# Nanobody substitutions against a Hirschia thioesterase superfamily protein

The target is a thioesterase superfamily protein from Hirschia. The site spans strands and loops near its N terminus, along with neighbouring helices.

Target sequence: MDNRHSIPNGFVPIVDRGPLVDLLGPFYRYQSKDNTSPKTFGFMPENRHTNNLGFMHGGMISTLLDVFMAQALSEIYDQKLVTLTLKIEFHHVIMIGKWVEAEVTLNKVSDNLTTISATLNSRNRVCASAIGSFKLFKR

Starting nanobody (VHH): QVQLQESGGGLVQAGGSLRLSCAASGSSISGLAAGWYRQAPGKQREFVAISYKGKLYYAGSVKGRFTISRDNAKNTVYLQMNSLEPEDTAVYYCNVDRRLRQYWGQGTQVTVSA

The predicted pose of the binder on its target:
Amino acid sequence: MDNRHSIPNGFVPIVDRGPLVDLLGPFYRYQSKDNTSPKTFGFMPENRHTNNLGFMHGGMISTLLDVFMAQALSEIYDQKLVTLTLKIEFHHVIMIGKWVEAEVTLNKVSDNLTTISATLNSRNRVCASAIGSFKLFKR
Amino acid sequence: QVQLQESGGGLVQAGGSLRLSCAASGSSISGLAAGWYRQAPGKQREFVAISYKGKLYYAGSVKGRFTISRDNAKNTVYLQMNSLEPEDTAVYYCNVDRRLRQYWGQGTQVTVSA
Repeated sequence: MDNRHSIPNGFVPIVDRGPLVDLLGPFYRYQSKDNTSPKTFGFMPENRHTNNLGFMHGGMISTLLDVFMAQALSEIYDQKLVTLTLKIEFHHVIMIGKWVEAEVTLNKVSDNLTTISATLNSRNRVCASAIGSFKLFKR
Repeated sequence: QVQLQESGGGLVQAGGSLRLSCAASGSSISGLAAGWYRQAPGKQREFVAISYKGKLYYAGSVKGRFTISRDNAKNTVYLQMNSLEPEDTAVYYCNVDRRLRQYWGQGTQVTVSA
């Protein structure tokens, strides 16, 4: 149907990540040869992701950050993981049709606990920032 | 383990068509993300098309010209490439994503002459 927004070169849909990602996506990862930090992700907001004011819903922003942080971990560690904490600061609204990029930096705290920071950027500004922690389960 | 074998590459004139095939063995790819990437000399490998649970995704540069399809009975993924341009010249790789592990074929060369 209408697909007038092009995805920047190097971005690939994130697939096989469960029903929430299938429902809300497509979410994108930047394909890199190396598993380096920071990792880059992307998203194109659509009308179905908005709040009553027509901007991207704060809950959707939270979902992007959680999904991208989890994806970044999953690309490095072959382990089950769960979110323990997610603290988000909202700085600017995110608009429909404006490409969103995430930068995700993996930090380490201990063998079974990883701290992650991220920003969401759109229209040449940081729209949201977050710090999260995840528990990794041994197999 | 999934093993992937591409075929169907070759030399074609601009405006022509090619159909790439990727035969998978070792495990069924039914229900898995399967797709095509390409790498031109001196460039990074880039996404071309992915098929996953009935959804089809295309890079902007190939949308409308390329069609990904799959035949689960033959455990095979296809890429129909129409209206080929010299910029499509690259090695094309089949890819399957299984539980966040990437499986790659050896690649097949596609060369589009002016």

Every structure and binding outcome here is computed, and none is measured. Numbering runs sequentially along each chain instead of following an antibody scheme. Each step modifies the baseline, meaning the best design so far.

## CDR2 and CDR3 around the target's Asp16 loop

Step 1 changes binder tyrosine 52 to arginine, arginine 99 to asparagine and glutamine 102 to aspartate. Tyr52 rests against target Val15 and Asp16, hydrogen bonding to the latter's backbone and side chain. Arg99 and Gln102 graze target Asp16 and Arg29, respectively. By the model's reckoning, the variant binds more weakly than the baseline. It cannot be placed reliably, so its contacts are unknown, but losing the well-connected tyrosine is a plausible cause.

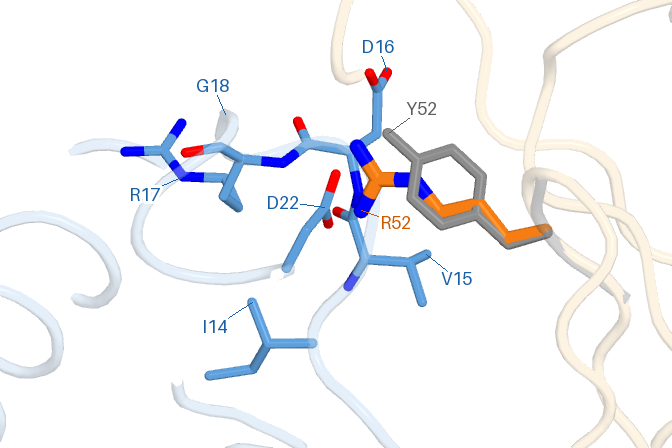
Tyrosine 52 to arginine, overlaid on the baseline pose near target Val15 and Asp16, with the old side chain gray, the new one orange and target residues blue. Only one of the repeated predictions is pictured each time, with dashes for its possible hydrogen bonds; the text goes by what most predictions agree on, which may be fewer bonds.

Step 2 changes isoleucine 50 to asparagine, leucine 100 to arginine and arginine 101 to proline. Ile50 brushes target Val12, Pro13 and Val15, Leu100 lies against target Arg17 and Ser74, and Arg101 forms a salt bridge with target Asp78. The target is predicted to find this a looser partner. No dependable pose emerges, though adding positive charge near Arg17 and removing the salt bridge could both hurt.

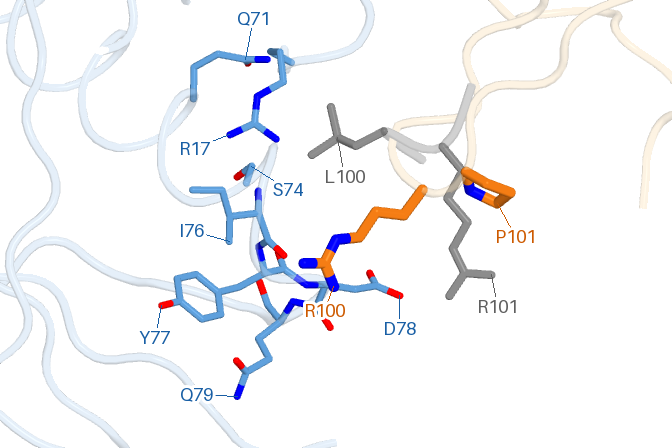
Leucine 100 to arginine and arginine 101 to proline, overlaid on the baseline pose near target Arg17, Ser74 and Asp78.

Step 3 changes isoleucine 50 to methionine, tyrosine 52 to asparagine and tyrosine 57 to tryptophan. Ile50 and Tyr52 sit by target Val15, while Tyr57 covers target Pro13 and Pro26. This variant is expected to bind less tightly than the baseline. Its placement is uncertain, but asparagine may be too small to replace the ring at 52.

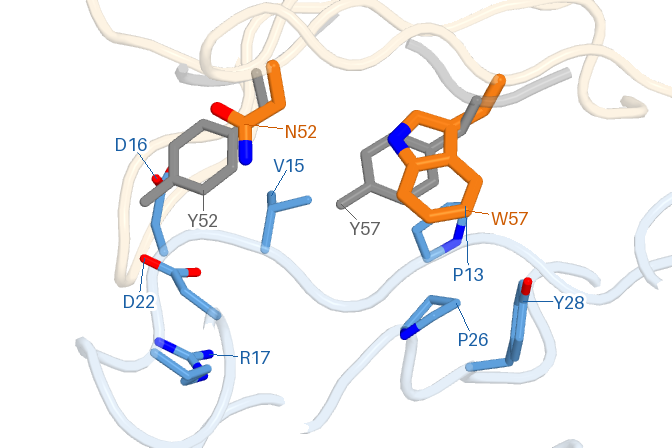
Tyrosine 52 to asparagine and tyrosine 57 to tryptophan, with target Pro13, Val15, Asp16 and Pro26.

Step 4 changes aspartate 97 to glutamate and arginine 99 to glycine. Asp97 sits near the like charge of target Asp16, which Arg99 only skims. Following these substitutions, the complex shows improved predicted binding. Glu97 forms a salt bridge with target Arg29, and the Gly99 backbone hydrogen bonds to target Asp16 and Arg17. The longer acid probably reaches a better partner, while glycine may let the main chain approach the target loop. Neither is tested alone, and both enter the baseline.

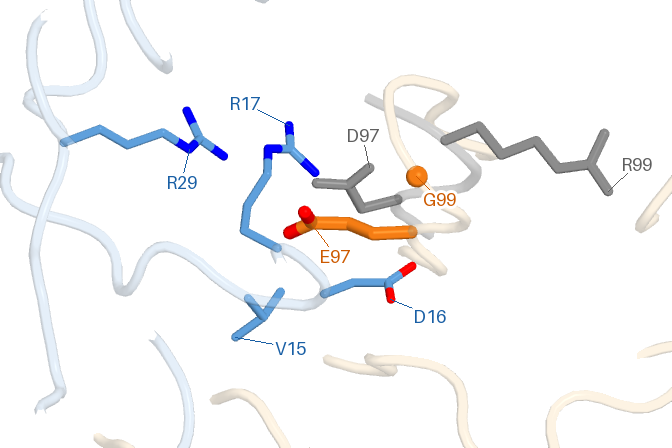
Aspartate 97 to glutamate and arginine 99 to glycine, with target Asp16, Arg17 and Arg29.

Step 5 changes tyrosine 57 to aspartate and leucine 100 to valine. Tyr57 contacts the two target prolines, and Leu100 meets target Arg17 and Ser74. The computed verdict is an impaired binder, so the baseline stands. With no trustworthy pose, the reason is an inference: a small, charged aspartate offers little to nonpolar proline rings.

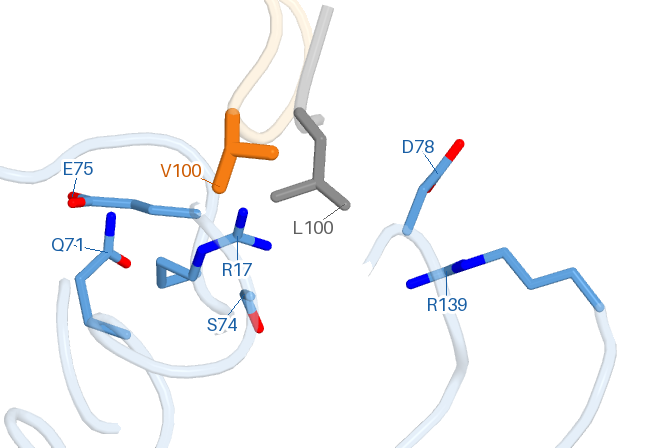
Leucine 100 to valine, with target Arg17, Ser74 and Asp78.

## CDR1 and CDR2 over the target's Val15

Step 6 changes alanine 33 to methionine, tyrosine 52 to phenylalanine and glutamate 97 to tryptophan. Ala33 touches target Val15, Tyr52 bonds to the target's Asp16 backbone, and Glu97 pairs with target Arg29. The model rates this a far weaker binder and cannot settle its position. The substitutions remove a hydroxyl and a bridging charge while adding bulk, any of which could matter.

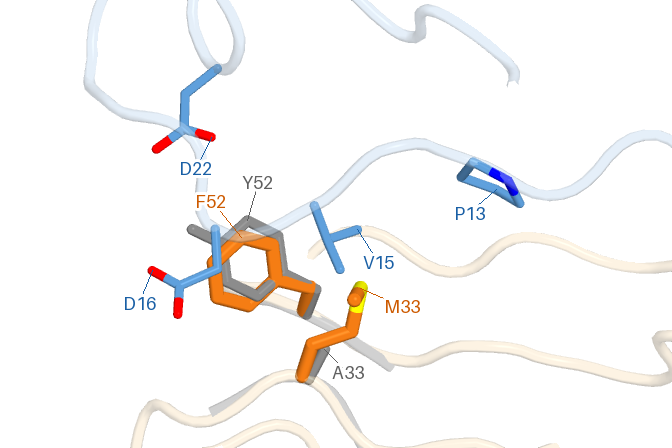
Tyrosine 52 to phenylalanine and alanine 33 to methionine, overlaid on the baseline pose near target Val15 and Asp16.

Step 7 changes alanine 33 to leucine, tyrosine 52 to glycine and tyrosine 57 to glycine. Together, the old residues cover target Pro13, Val15, Asp16 and Pro26. The target is expected to find this a much looser partner. The geometry is unresolved, but deleting both rings probably strips away much of CDR2's contact surface.

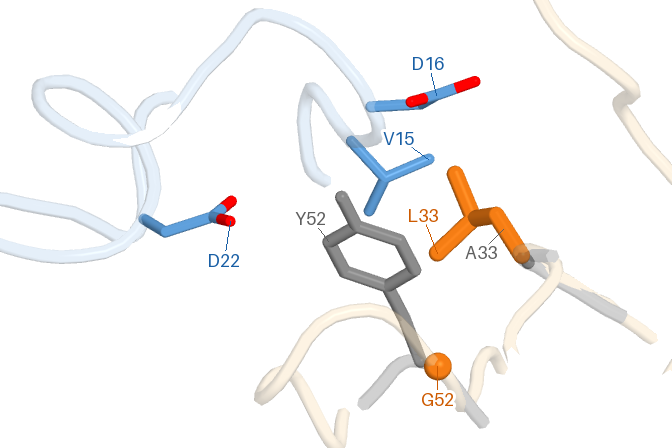
Tyrosine 52 to glycine and alanine 33 to leucine, overlaid on the baseline pose near target Val15 and Asp16.

Step 8 changes alanine 33 to tryptophan, tyrosine 52 to lysine and tyrosine 57 to leucine, over that same target patch. The variant is predicted to bind far less tightly. Its contacts cannot be read reliably, though tryptophan may crowd target Val15, and neither lysine nor leucine supplies a flat face.

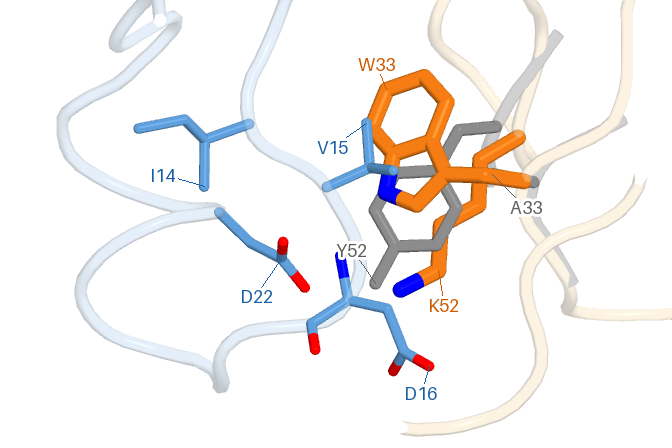
Tyrosine 52 to lysine and alanine 33 to tryptophan, overlaid on the baseline pose near target Val15, Asp16 and Asp22.

Step 9 revisits the trio, changing alanine 33 to glycine, tyrosine 52 to arginine and tyrosine 57 to valine. The complex shows severely impaired modelled binding, with no convincing arrangement. Despite nearby target aspartates, positive charge at 52 apparently cannot make up for the lost rings.

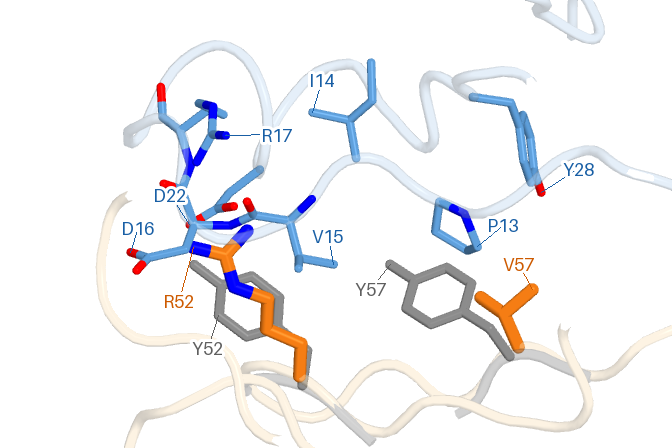
Tyrosine 52 to arginine and tyrosine 57 to valine, overlaid on the baseline pose near target Pro13, Asp16 and Asp22.

## The charged contacts and the strand beside CDR2

Step 10 changes isoleucine 50 to serine, glutamate 97 to asparagine and glycine 99 to arginine. Ile50 grazes target Val12 and Pro13, Glu97 pairs with target Arg29, and Gly99 bonds to target Asp16 and Arg17. The predicted verdict is a greatly impaired binder. No reliable structure explains it, but giving up both step 4 residues is a likely contributor.

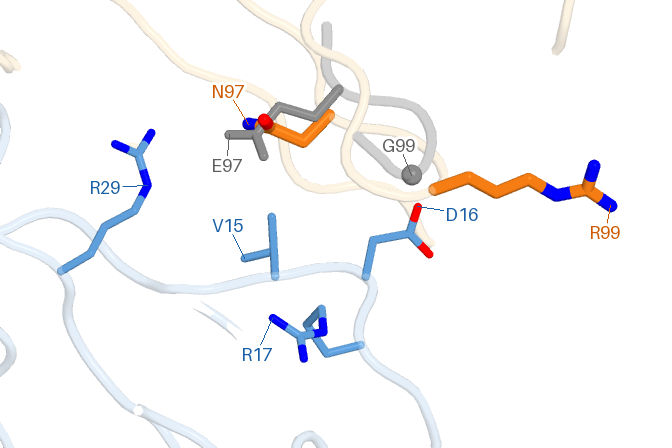
Glutamate 97 to asparagine and glycine 99 to arginine, with target Asp16, Arg17 and Arg29.

Step 11 changes tyrosine 52 to serine, lysine 53 to isoleucine and glutamate 97 to aspartate. Tyr52 lies over target Val15 and Asp16, while Lys53 and Glu97 form salt bridges with target Asp22 and Arg29, respectively. By the model's estimate, binding is much weaker. The pose is doubtful, but a ring and a positive charge are gone, and the shorter acid may fall short of Arg29.

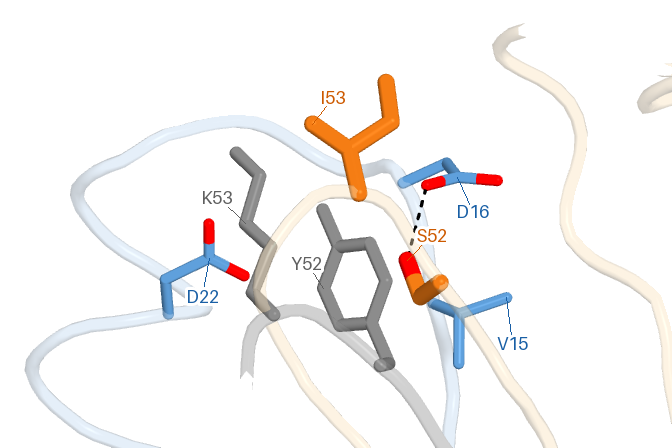
Tyrosine 52 to serine and lysine 53 to isoleucine, with target Val15, Asp16 and Asp22.

Step 12 changes alanine 33 to lysine, isoleucine 50 to tyrosine and leucine 100 to tyrosine. Ala33 meets target Val15, Ile50 skims target Val12 and Pro13, and Leu100 contacts target Arg17 and Ser74. With these built in, the target is predicted to find a far looser partner. All three side chains grow, so crowding is plausible, although no firm pose confirms it.

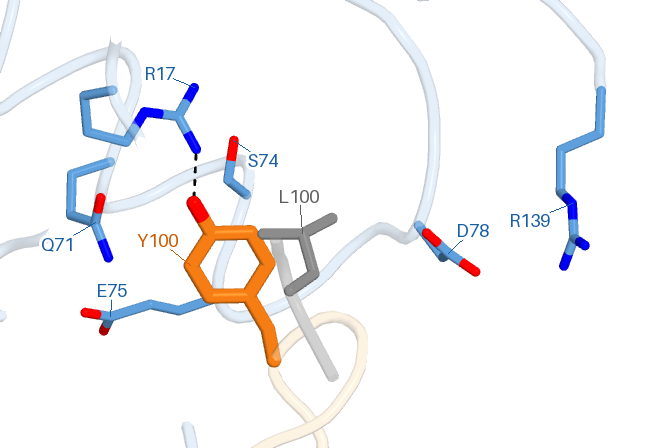
Leucine 100 to tyrosine, with target Arg17, Ser74 and Asp78.

Step 13 changes isoleucine 50 to serine, tyrosine 52 to arginine and arginine 98 to lysine. Ile50 lightly contacts the target strand, and Arg98 brushes target Asp16, which Tyr52 engages closely. This variant is computed to bind much less tightly, leaving the step 4 baseline in place. Its contacts are uncertain, but the result fits the other Tyr52 replacements.

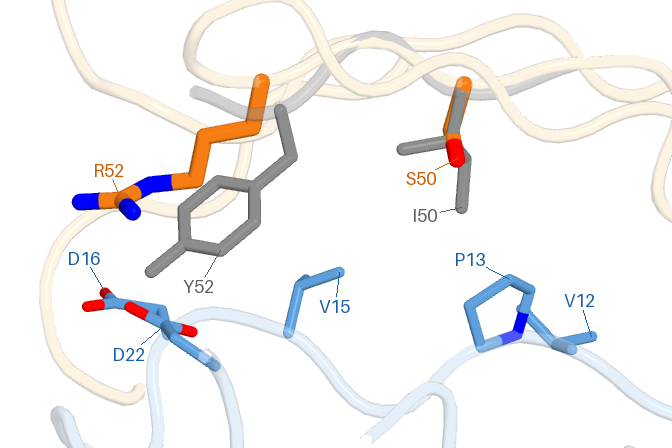
Tyrosine 52 to arginine and isoleucine 50 to serine, overlaid on the baseline pose near target Pro13, Val15 and Asp16.

## The target's Ser74 helix and proline patch

Step 14 changes alanine 33 to glycine, arginine 98 to histidine and leucine 100 to isoleucine. Ala33 rests on target Val15, Arg98 grazes target Asp16, and Leu100 meets target Arg17 and Ser74. Following these substitutions, predicted binding improves greatly, and all three are kept.

Gly33 and His98 make only marginal contact, while Ile100 lies against target Ser74 and Asp78. Elsewhere, Ile50 settles onto target Pro13 and Val15, and Tyr52 gains a hydrogen bond to target Asp22. Removing the methyl at 33 may let CDR2 seat more closely, but no substitution is isolated, and the same glycine does not rescue step 9.

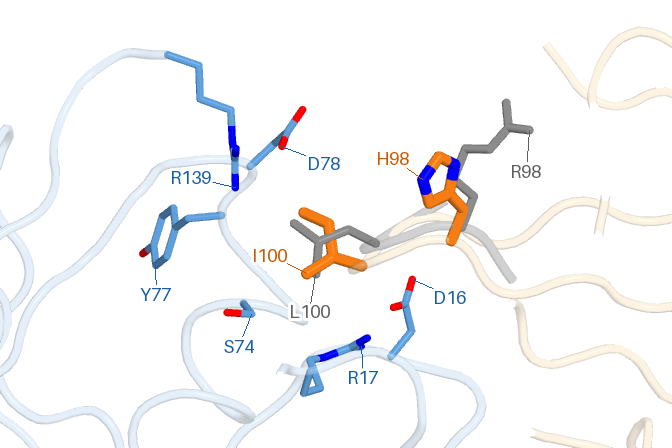
Leucine 100 to isoleucine and arginine 98 to histidine, with target Asp16, Arg17, Ser74 and Asp78.

Step 15 changes tyrosine 57 to phenylalanine, histidine 98 to arginine and isoleucine 100 to valine. Tyr57 covers the target prolines, His98 skims target Asp16, and Ile100 touches target Ser74 and Asp78. The computed verdict is an improved binder, which becomes the baseline. Phe57 keeps both proline contacts, suggesting the hydroxyl is dispensable. Arg98 stays peripheral, and Val100 meets target Arg17 and Ser74. These similar contacts do not clearly explain the gain.

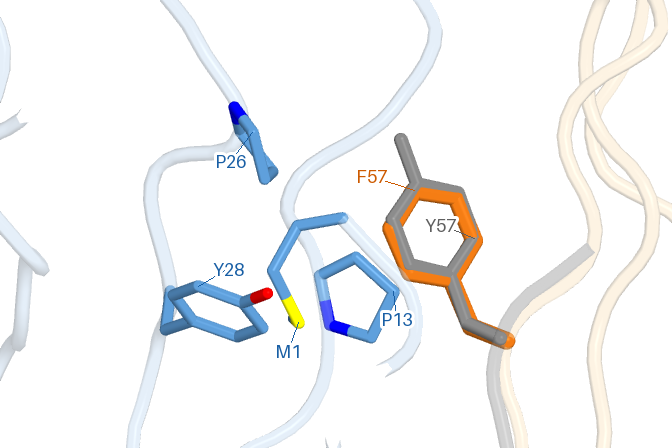
Tyrosine 57 to phenylalanine, with target Pro13, Pro26 and Tyr28.

Step 16 changes isoleucine 50 to phenylalanine and arginine 101 to leucine. Ile50 nestles against target Pro13 and Val15, and Arg101 pairs with target Asp78. The model judges this a far weaker binder, so neither is kept. Its position is unclear, but the ring may overfill a snug contact, and leucine cannot form the salt bridge.

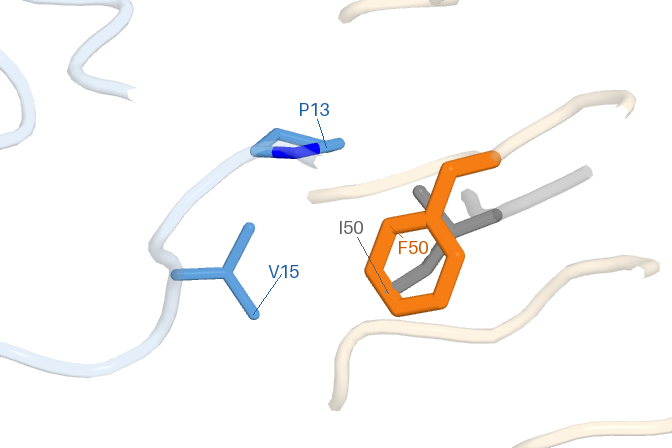
Isoleucine 50 to phenylalanine, with target Pro13 and Val15.

## The whole interface

The best design comes from step 15: QVQLQESGGGLVQAGGSLRLSCAASGSSISGLGAGWYRQAPGKQREFVAISYKGKLFYAGSVKGRFTISRDNAKNTVYLQMNSLEPEDTAVYYCNVERGVRQYWGQGTQVTVSA

It differs from the start by Gly33, Phe57, Glu97, Gly99 and Val100. Its predicted binding is far better than the starting design's, with moderate confidence in the modelled interface.

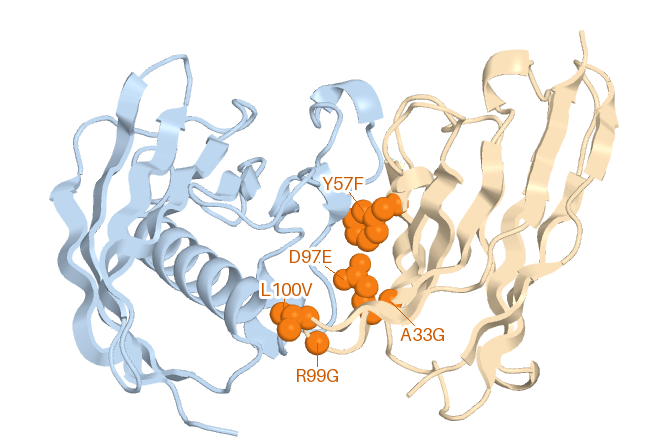
The final complex, with the target pale blue, the binder pale orange and side chains that differ from the start as orange spheres.

Because substitutions always come in groups, the preferences of individual positions are inferred. In CDR2, the predictions favor isoleucine at 50 against target Pro13 and Val15, tyrosine at 52 hydrogen bonding to target Asp22 and the Asp16 backbone, and phenylalanine or tyrosine at 57 over the target prolines. Around this core, they favor salt bridges from binder Lys53, Glu97 and Arg101 to target Asp22, Arg29 and Asp78, respectively. Framework Tyr37 and Phe47 also contact the target, though they are never varied.

The predictions also favor little bulk at binder position 33, glycine at 99 for a backbone hydrogen bond to target Asp16, and a compact, branched valine or isoleucine at 100. They argue against replacing Tyr52, removing the ring at 57, breaking the charge pairs, or putting large side chains at 33, 50 and 100.